Designing a minibinder for a YokE-like PH domain

The target is a YokE-like PH domain-containing protein from Loigolactobacillus bifermentans, possibly just one domain of it. Its site spans strands bearing Tyr20, Glu22, Phe31, Phe72 and Phe90, together with neighbouring loops, one holding Leu73.

Target sequence: MLEPVSHGSIWDEVIEMNTYLEIIENQQAQFCYTNLYFTADSLQLTYTAGKQSTRRDTLDLTQIKQGIQDEFLGATRISFHYGDREYVFFSQGNGIIEYLTDHLGDQLVKIARTENAS

The binder has 73 residues in three helices, with helices 1 and 3 facing the site.

Starting binder: NPLTAEQARDMAGFLQRRVDDLEREVRERGEDKSDEVAELARRVQDFLENAADSPDAQDAINEMFQILRELAQ

Folding the sequences together gives this model.
């Protein structure tokens, strides 16, 4: 762990998480395992989607659109659009939902479900 | 940069839990796709037992997720 020396005694600790990520583009979905972390103005995603290269997406937080928190088959799901892609995250017991909501905040609309109503 | 076997097992384990939930929903709603869901469950189990360290693991996981999405519609 690198701890910067600063005049304000603040440390620039980046909290990273690893979780499942579904990327949907042109109606094709790819399920990946990603490392992610937030900076002051971006979400950084590093994931493997092919044989030769780790891919990295830098998502400008001001360009994230249509953020939704709902449920998918018993898992809490957070999704949003960025450009022509939809990024989808799922709860897995590691705190990813809380991490995303802490940083995305009011950009997410929570969908109340009455799915069991007849 | 290929998916590790540990990562593949973790992703397939998540899939398995989602398929179990789908089986429950299909049964509760009386939908006529229980055979397709059971087939997907078997594919995920076979993957966990036999294929997580295969060079094809990423493609297999993506295919199983695509099937799950189609059945969950």

All structures and binding effects here are inferred by computation, not observed. Each design is made from, and compared with, the baseline, the best design so far. Swaps are always in the binder, and the residues they touch belong to the target.

1. Asp21 in helix 1 rests against target Leu73. What does Asp21Glu do? Result: It outperforms the starting design in silico and becomes the baseline. Glu21 touches the same leucine; its extra methylene may fit better, and glutamate generally suits helices better than aspartate.

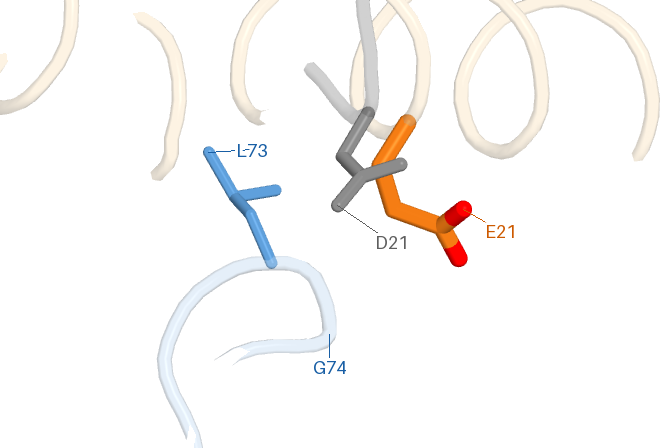
Asp21Glu near target Leu73 and Gly74, with the old side chain gray, the new one orange and target residues blue. In every panel, a dashed line is a polar contact in that particular model; a bond that most other predictions lack is treated as absent in the text.

2. In helix 1, Gln7 packs against target Tyr33, and Phe14 against Tyr20, Ala75 and Phe90. How does Gln7Tyr + Phe14Leu fare? Result: The design underperforms badly in silico. Its position on the target cannot be predicted reliably. Losing the ring from an aromatic patch may be responsible, but so may the bulky Tyr7.

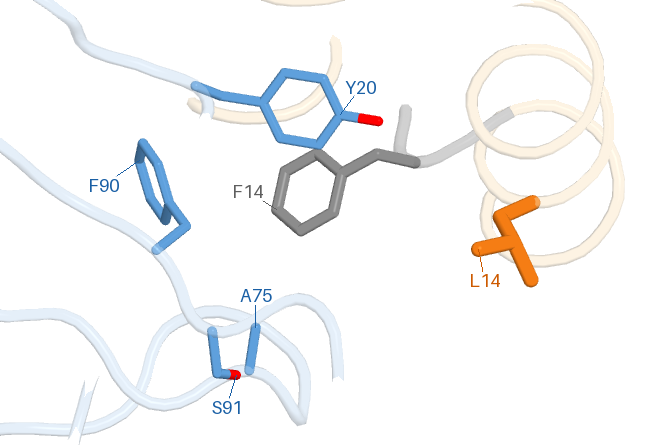
Phe14Leu, laid onto the earlier design's pose, near target Tyr20, Ala75 and Phe90.

3. Arg18 hydrogen-bonds to the target's Leu73 backbone and touches Leu73 and Ala75. In helix 3, Phe65 meets target Phe31, and Arg69 forms a salt bridge with Glu22. What follows from Arg18Trp + Phe65Trp + Arg69Trp? Result: In silico, it underperforms by a wide margin. Trp18 and Trp65 reach target Phe90, and Trp65 hydrogen-bonds to Glu22, but both arginine bonds vanish. Binder Phe14 loses Ala75 and Phe90, suggesting that the large rings crowd it out.

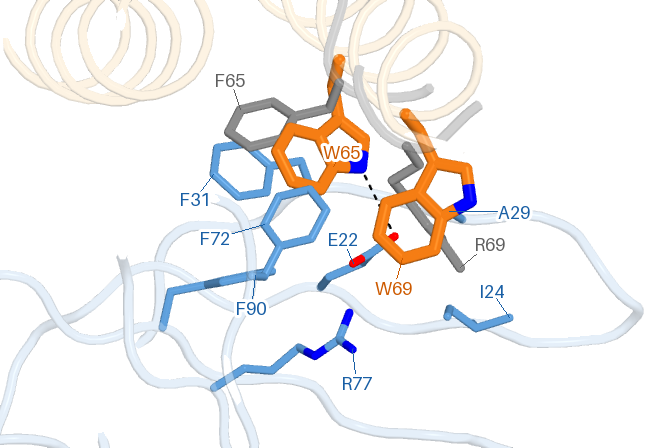
Phe65Trp and Arg69Trp near target Glu22, Phe31, Phe72, Arg77 and Phe90.

4. Glu25 in helix 1 only grazes target Leu73, and the binder's loop residue Glu31 has no lasting contact. Does Glu25Ile + Glu31Leu matter? Result: The pair outperforms the baseline in silico and is carried forward. Contacts stay essentially the same, leaving the gain unexplained.

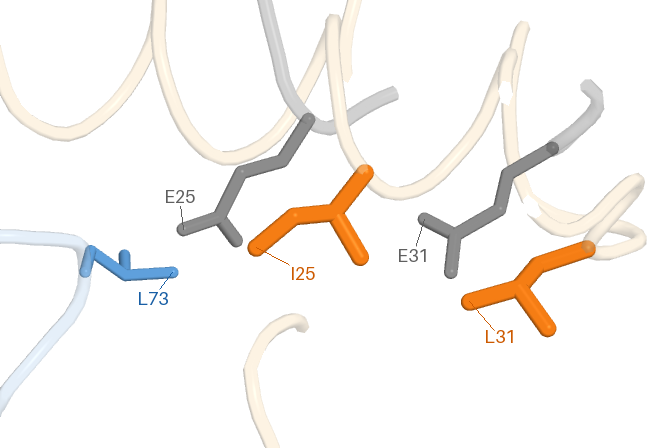
Glu25Ile and Glu31Leu with target Leu73.

5. Phe65 leans on target Phe31, while Glu70, also in helix 3, holds no contact. What comes of Phe65Tyr + Glu70Arg? Result: It ties the baseline in silico and is not kept. Tyr65 adds a hydrogen bond to target Glu22 and packing against Phe90, while Arg70 stays unengaged. The added contacts bring no net gain here.

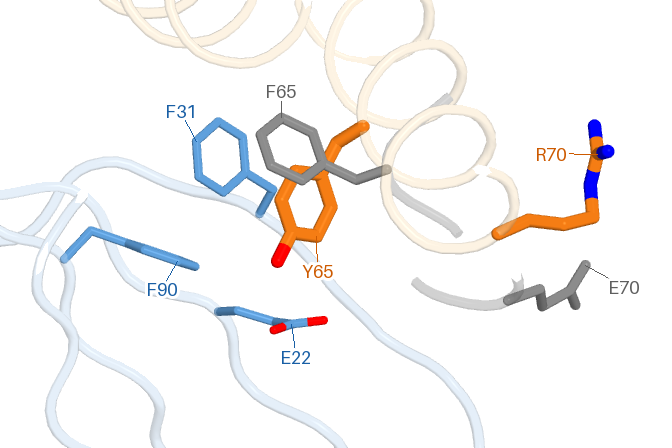
Phe65Tyr and Glu70Arg with target Glu22, Phe31 and Phe90.

6. Neither Ala51 in helix 2 nor Gln66 in helix 3 steadily touches the target. What about Ala51Gly + Gln66Leu? Result: This design underperforms in silico. Neither new residue engages the target. Glycine may loosen helix 2, though the swaps are not tested separately.

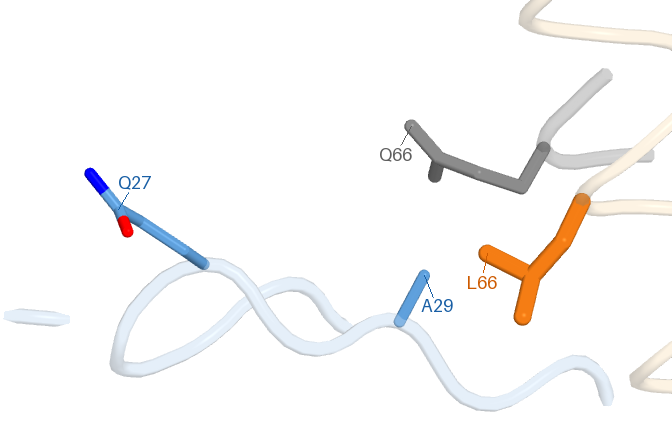
Gln66Leu near target Gln27 and Ala29.

7. The binder's loop residue Pro2 touches target Thr48; in helix 1, Leu22 touches Leu73 and Arg29 touches Asn116. How does Pro2Phe + Leu22Ile + Arg29Thr compare? Result: The baseline outperforms it in silico. Phe2 meets target Lys51, Ile22 retains Leu73, and Thr29 loses contact. The shorter reach at 29 could hurt, as could placing two beta-branched residues in a helix.

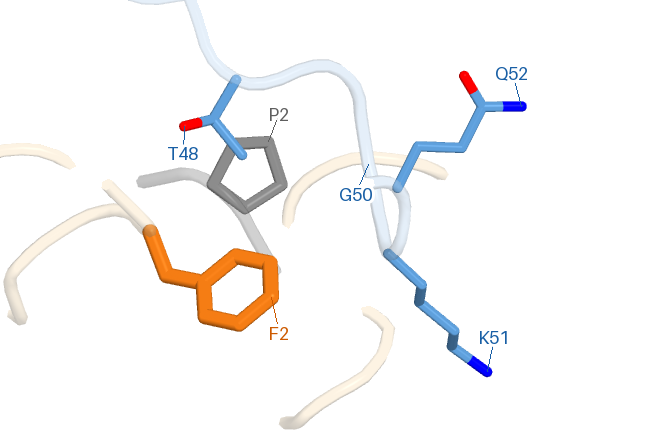
Pro2Phe near target Thr48, Gly50 and Lys51, with the old binder laid onto the new pose.

8. Phe65 sits against target Phe31. What happens with Phe65Met? Result: The two designs are about level in silico, so the baseline stays. Met65 touches target Glu22, Phe31 and Phe90, suggesting that a flexible nonpolar chain can stand in for the ring.

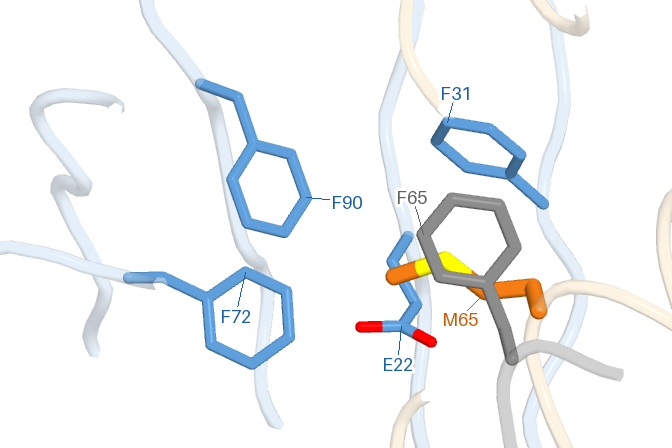
Phe65Met among target Glu22, Phe31, Phe72 and Phe90.

9. Arg18 bonds to the target's Leu73 backbone and packs against Ala75, while Arg29 reaches Asn116. What is the effect of Arg18Lys + Arg29Ala? Result: It underperforms sharply in silico. The binder shifts on the target. Lys18 keeps the hydrogen bond but trades Ala75 for Phe72, and Ala29 loses contact. Either arginine may help hold helix 1 in place.

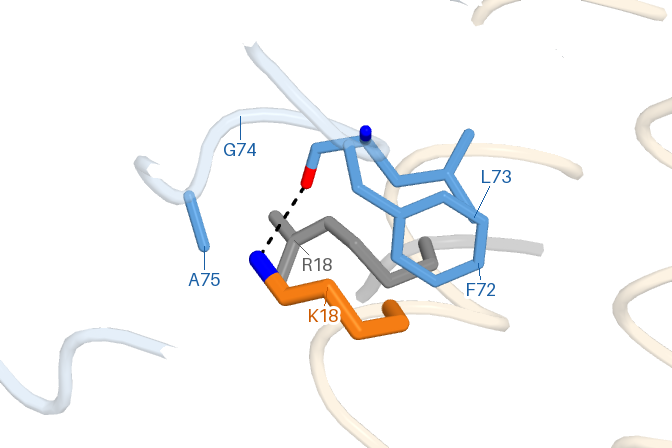
Arg18Lys beside target Phe72, Leu73, Gly74 and Ala75.

10. Binder Leu22 lies against target Leu73. How does Leu22Phe perform? Result: In silico, the swap underperforms. Phe22 keeps Leu73 and reaches target Ser118, while binder Leu3 and Gln7 lose contacts. Leucine's shape may simply fit better.

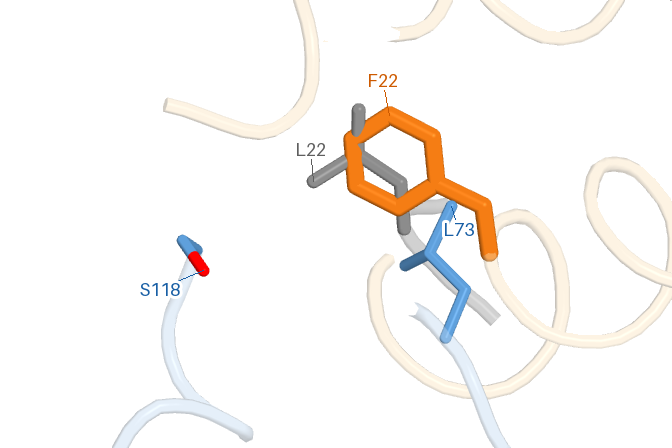
Leu22Phe near target Leu73 and Ser118.

11. Arg18 hydrogen-bonds to the target's Leu73 backbone, and Arg69 pairs with Glu22. Where does Arg18Tyr + Arg69Lys land? Result: It matches the baseline in silico, without replacing it. Lys69 preserves the salt bridge. Tyr18 gives up the hydrogen bond but packs against target Phe72, Leu73, Ala75 and Phe90, which may compensate.

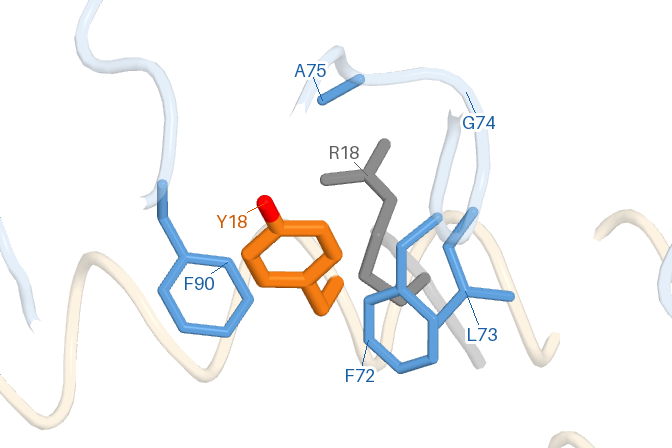
Arg18Tyr among target Phe72, Leu73, Ala75 and Phe90.

12. Asp10 in helix 1 touches and hydrogen-bonds to target Tyr20, and Glu21 touches Leu73. What does Asp10Asn + Glu21Asp do? Result: The design underperforms heavily in silico. Asn10 holds Tyr20 only by a backbone hydrogen bond, and Asp21 still meets Leu73. Undoing the swap from design 1 probably contributes, but Asn10 may as well.

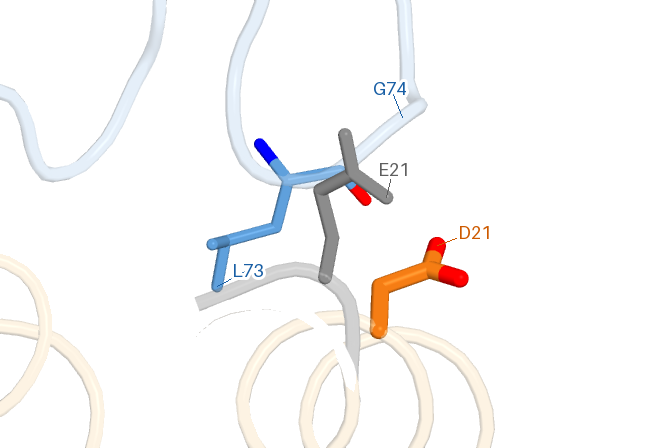
Glu21Asp near target Leu73 and Gly74.

13. Phe14 packs against target Ala75 and Phe90, and Gln58 in helix 3 hydrogen-bonds to the Phe31 backbone. How does Phe14Tyr + Gln58Asn fare? Result: In silico, it underperforms by far. Tyr14 retains only Phe90, and Asn58 loses the bond. A hydroxyl may suit this nonpolar patch poorly, and asparagine may be too short.

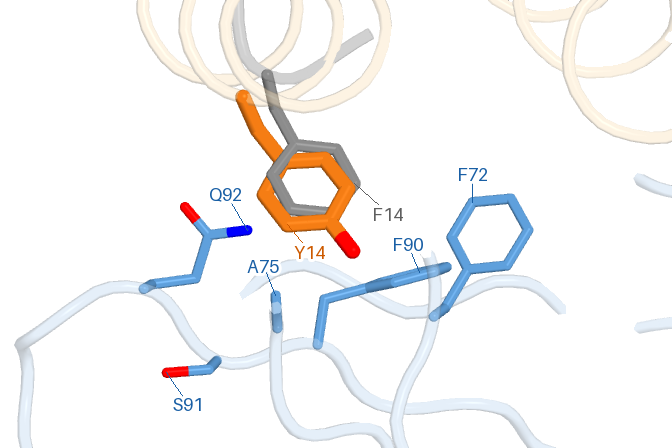
Phe14Tyr near target Phe72, Ala75 and Phe90.

14. Ala72 in the binder's helix 3 touches target Phe72. Does Ala72Val make a difference? Result: Performance in silico is essentially unchanged, and the baseline stands. Val72 also reaches target Leu73, so there appears to be room for extra bulk but little reward.

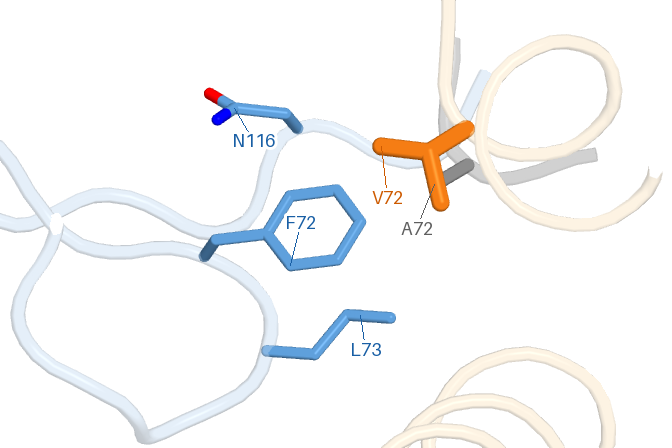
Ala72Val near target Phe72, Leu73 and Asn116.

15. Gly13 in helix 1 has no lasting contact, while Arg18 and helix 3's Asn62 hydrogen-bond to the target backbone at Leu73 and Phe31, respectively. What follows from Gly13Gln + Arg18Gln + Asn62Gly? Result: It underperforms severely in silico. Gln13 stays unengaged, Gln18 bonds to the target's Phe72 backbone instead, and Gly62 only brushes Phe31. Losing the asparagine's bond and putting glycine in a helix are both plausible costs.

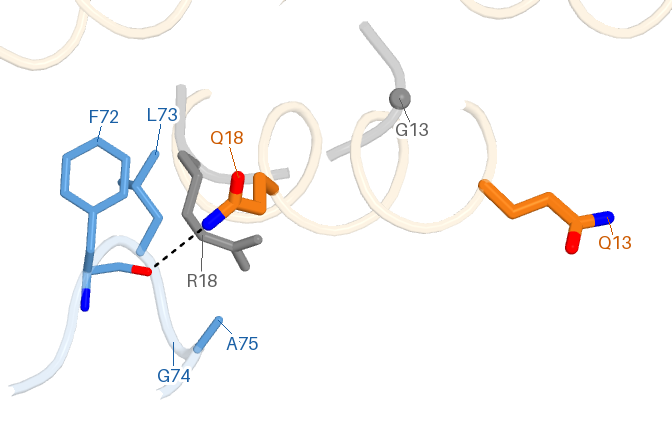
Arg18Gln and Gly13Gln with target Phe72, Leu73 and Ala75.

16. Phe14 meets target Ala75 and Phe90, Gln58 bonds to the Phe31 backbone, and Phe65 packs against Phe31. What about Phe14Arg + Gln58Glu + Phe65Met? Result: The baseline far outperforms it in silico. The binder moves: Arg14 bonds to the target backbone at Gln92 and Glu58 at Gly50, while Met65 keeps Phe31. Since Phe65Met alone is neutral, the new charges are the likelier cause.

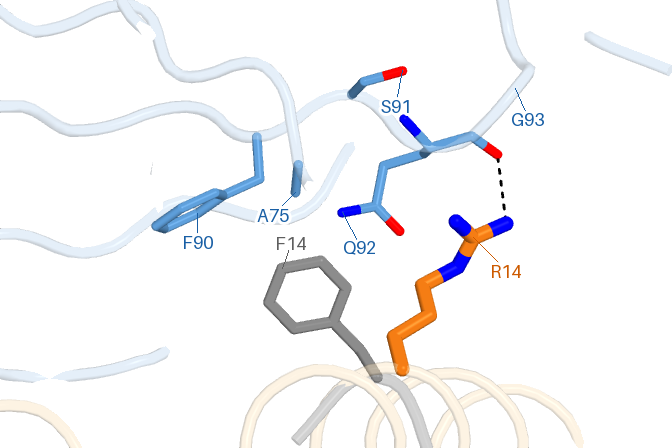
Phe14Arg near target Ala75, Phe90 and Gln92.

17. Asp10 touches and hydrogen-bonds to target Tyr20, Phe65 meets Phe31, and Gln66 has no steady partner. What comes of Asp10Gly + Phe65Tyr + Gln66Leu? Result: This combination outperforms the baseline in silico and replaces it. Gly10 bonds to Tyr20 through its backbone, Tyr65 bonds to Glu22 and packs against Phe31 and Phe90, and Leu66 reaches Ala29. Binder Phe14 gains Tyr20 and Phe31, perhaps because glycine lets helix 1 settle closer. Tyr65 and Leu66 each appear earlier without a gain, but no swap is isolated.

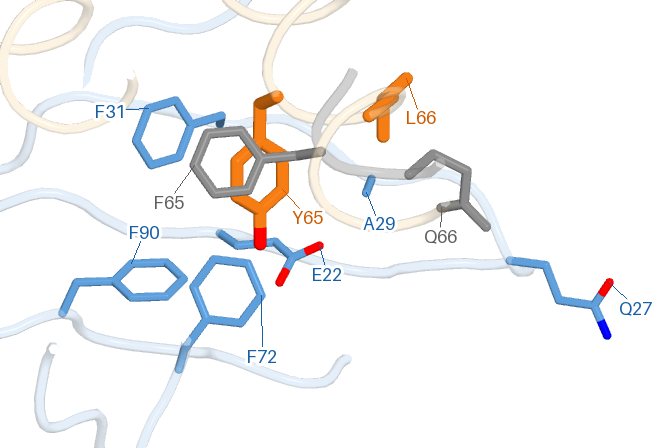
Phe65Tyr and Gln66Leu near target Glu22, Ala29, Phe31 and Phe90.

18. Ala41 in helix 2 has no steady target contact. What does Ala41Ile do? Result: It underperforms markedly in silico. Ile41 makes no steady contact either, yet binder Arg29, Leu31 and Gln73 lose contacts with target Ala117 and Ser118. The larger side chain may disturb the binder's own packing.

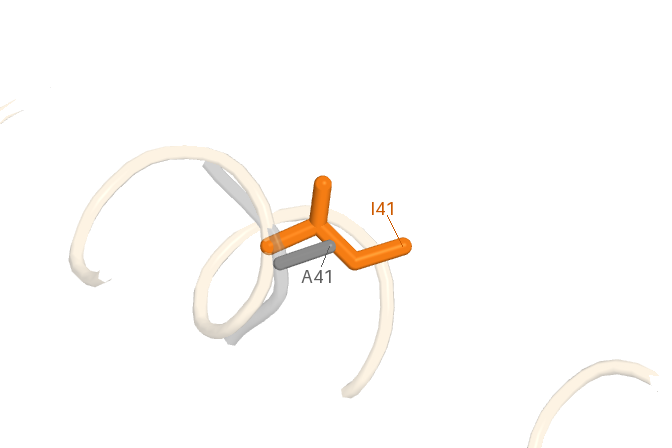
Ala41Ile, with no target residue close enough to be drawn.

19. Met11 in helix 1 touches target Tyr20, Phe31, Cys32 and Tyr33; binder Leu31 touches Ser118; and Arg69 pairs with Glu22. How does Met11Phe + Leu31Met + Arg69Glu compare? Result: In silico, the design underperforms greatly. Phe11 trades Cys32 and Tyr33 for Phe90, Met31 loses contact, and Glu69 pairs with target Arg77 instead. Binder Phe14 loses Tyr20 and Phe31, so the rigid ring at 11 may displace it.

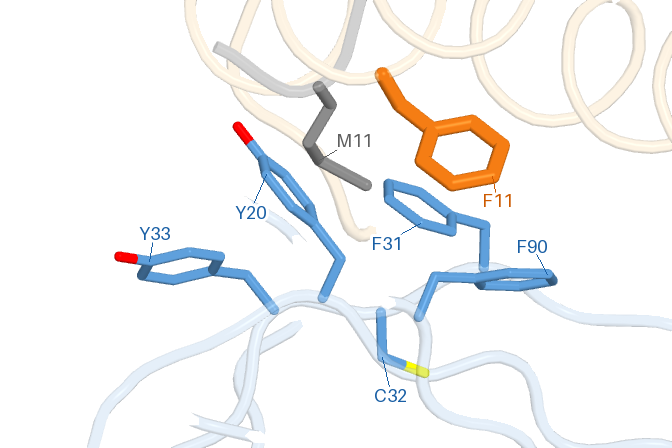
Met11Phe among target Tyr20, Phe31, Cys32, Tyr33 and Phe90.

Design 17 is the best overall, carrying Asp10Gly + Asp21Glu + Glu25Ile + Glu31Leu + Phe65Tyr + Gln66Leu. It far outperforms the start in silico, with a confidently predicted interface.

Final binder: NPLTAEQARGMAGFLQRRVDELERIVRERGLDKSDEVAELARRVQDFLENAADSPDAQDAINEMYLILRELAQ

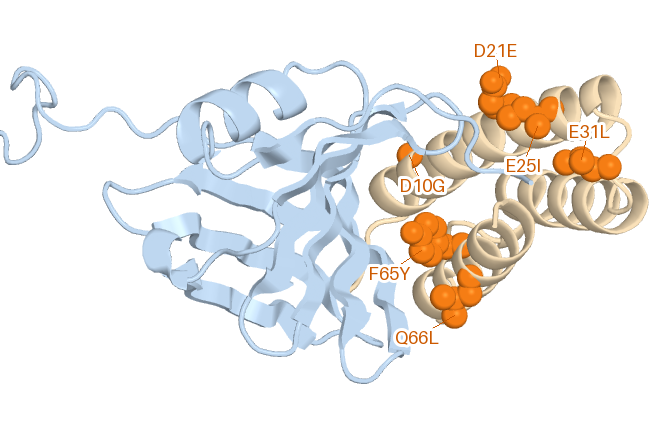
The final complex, target pale blue and binder pale orange, with side chains that differ from the start as orange spheres.

What does this target want? The predictions favor nonpolar packing on its Tyr20, Phe31 and Phe90, supplied by binder Met11, Phe14 and Tyr65; phenylalanine or methionine also serves at 65 in an earlier baseline. Around target Leu73, they favor glutamate at binder position 21, leucine at 22 and arginine, or possibly tyrosine, at 18.

Polar contacts frame this patch. Binder Gln58 and Asn62 bond to the target's Phe31 backbone, Gly10 bonds to Tyr20, and Tyr65 and a positive side chain at 69 engage Glu22. Binder Ile25, Arg29 and Leu31 meet the target's tail, from Glu115 to Ser118.

The predictions disfavor isoleucine at binder position 41 and phenylalanine at 22. With less certainty, because the swaps come in groups, they also argue against replacing Phe14, shortening residues 29, 58 or 62, reversing the charge at 69, and crowding the interface with large rings.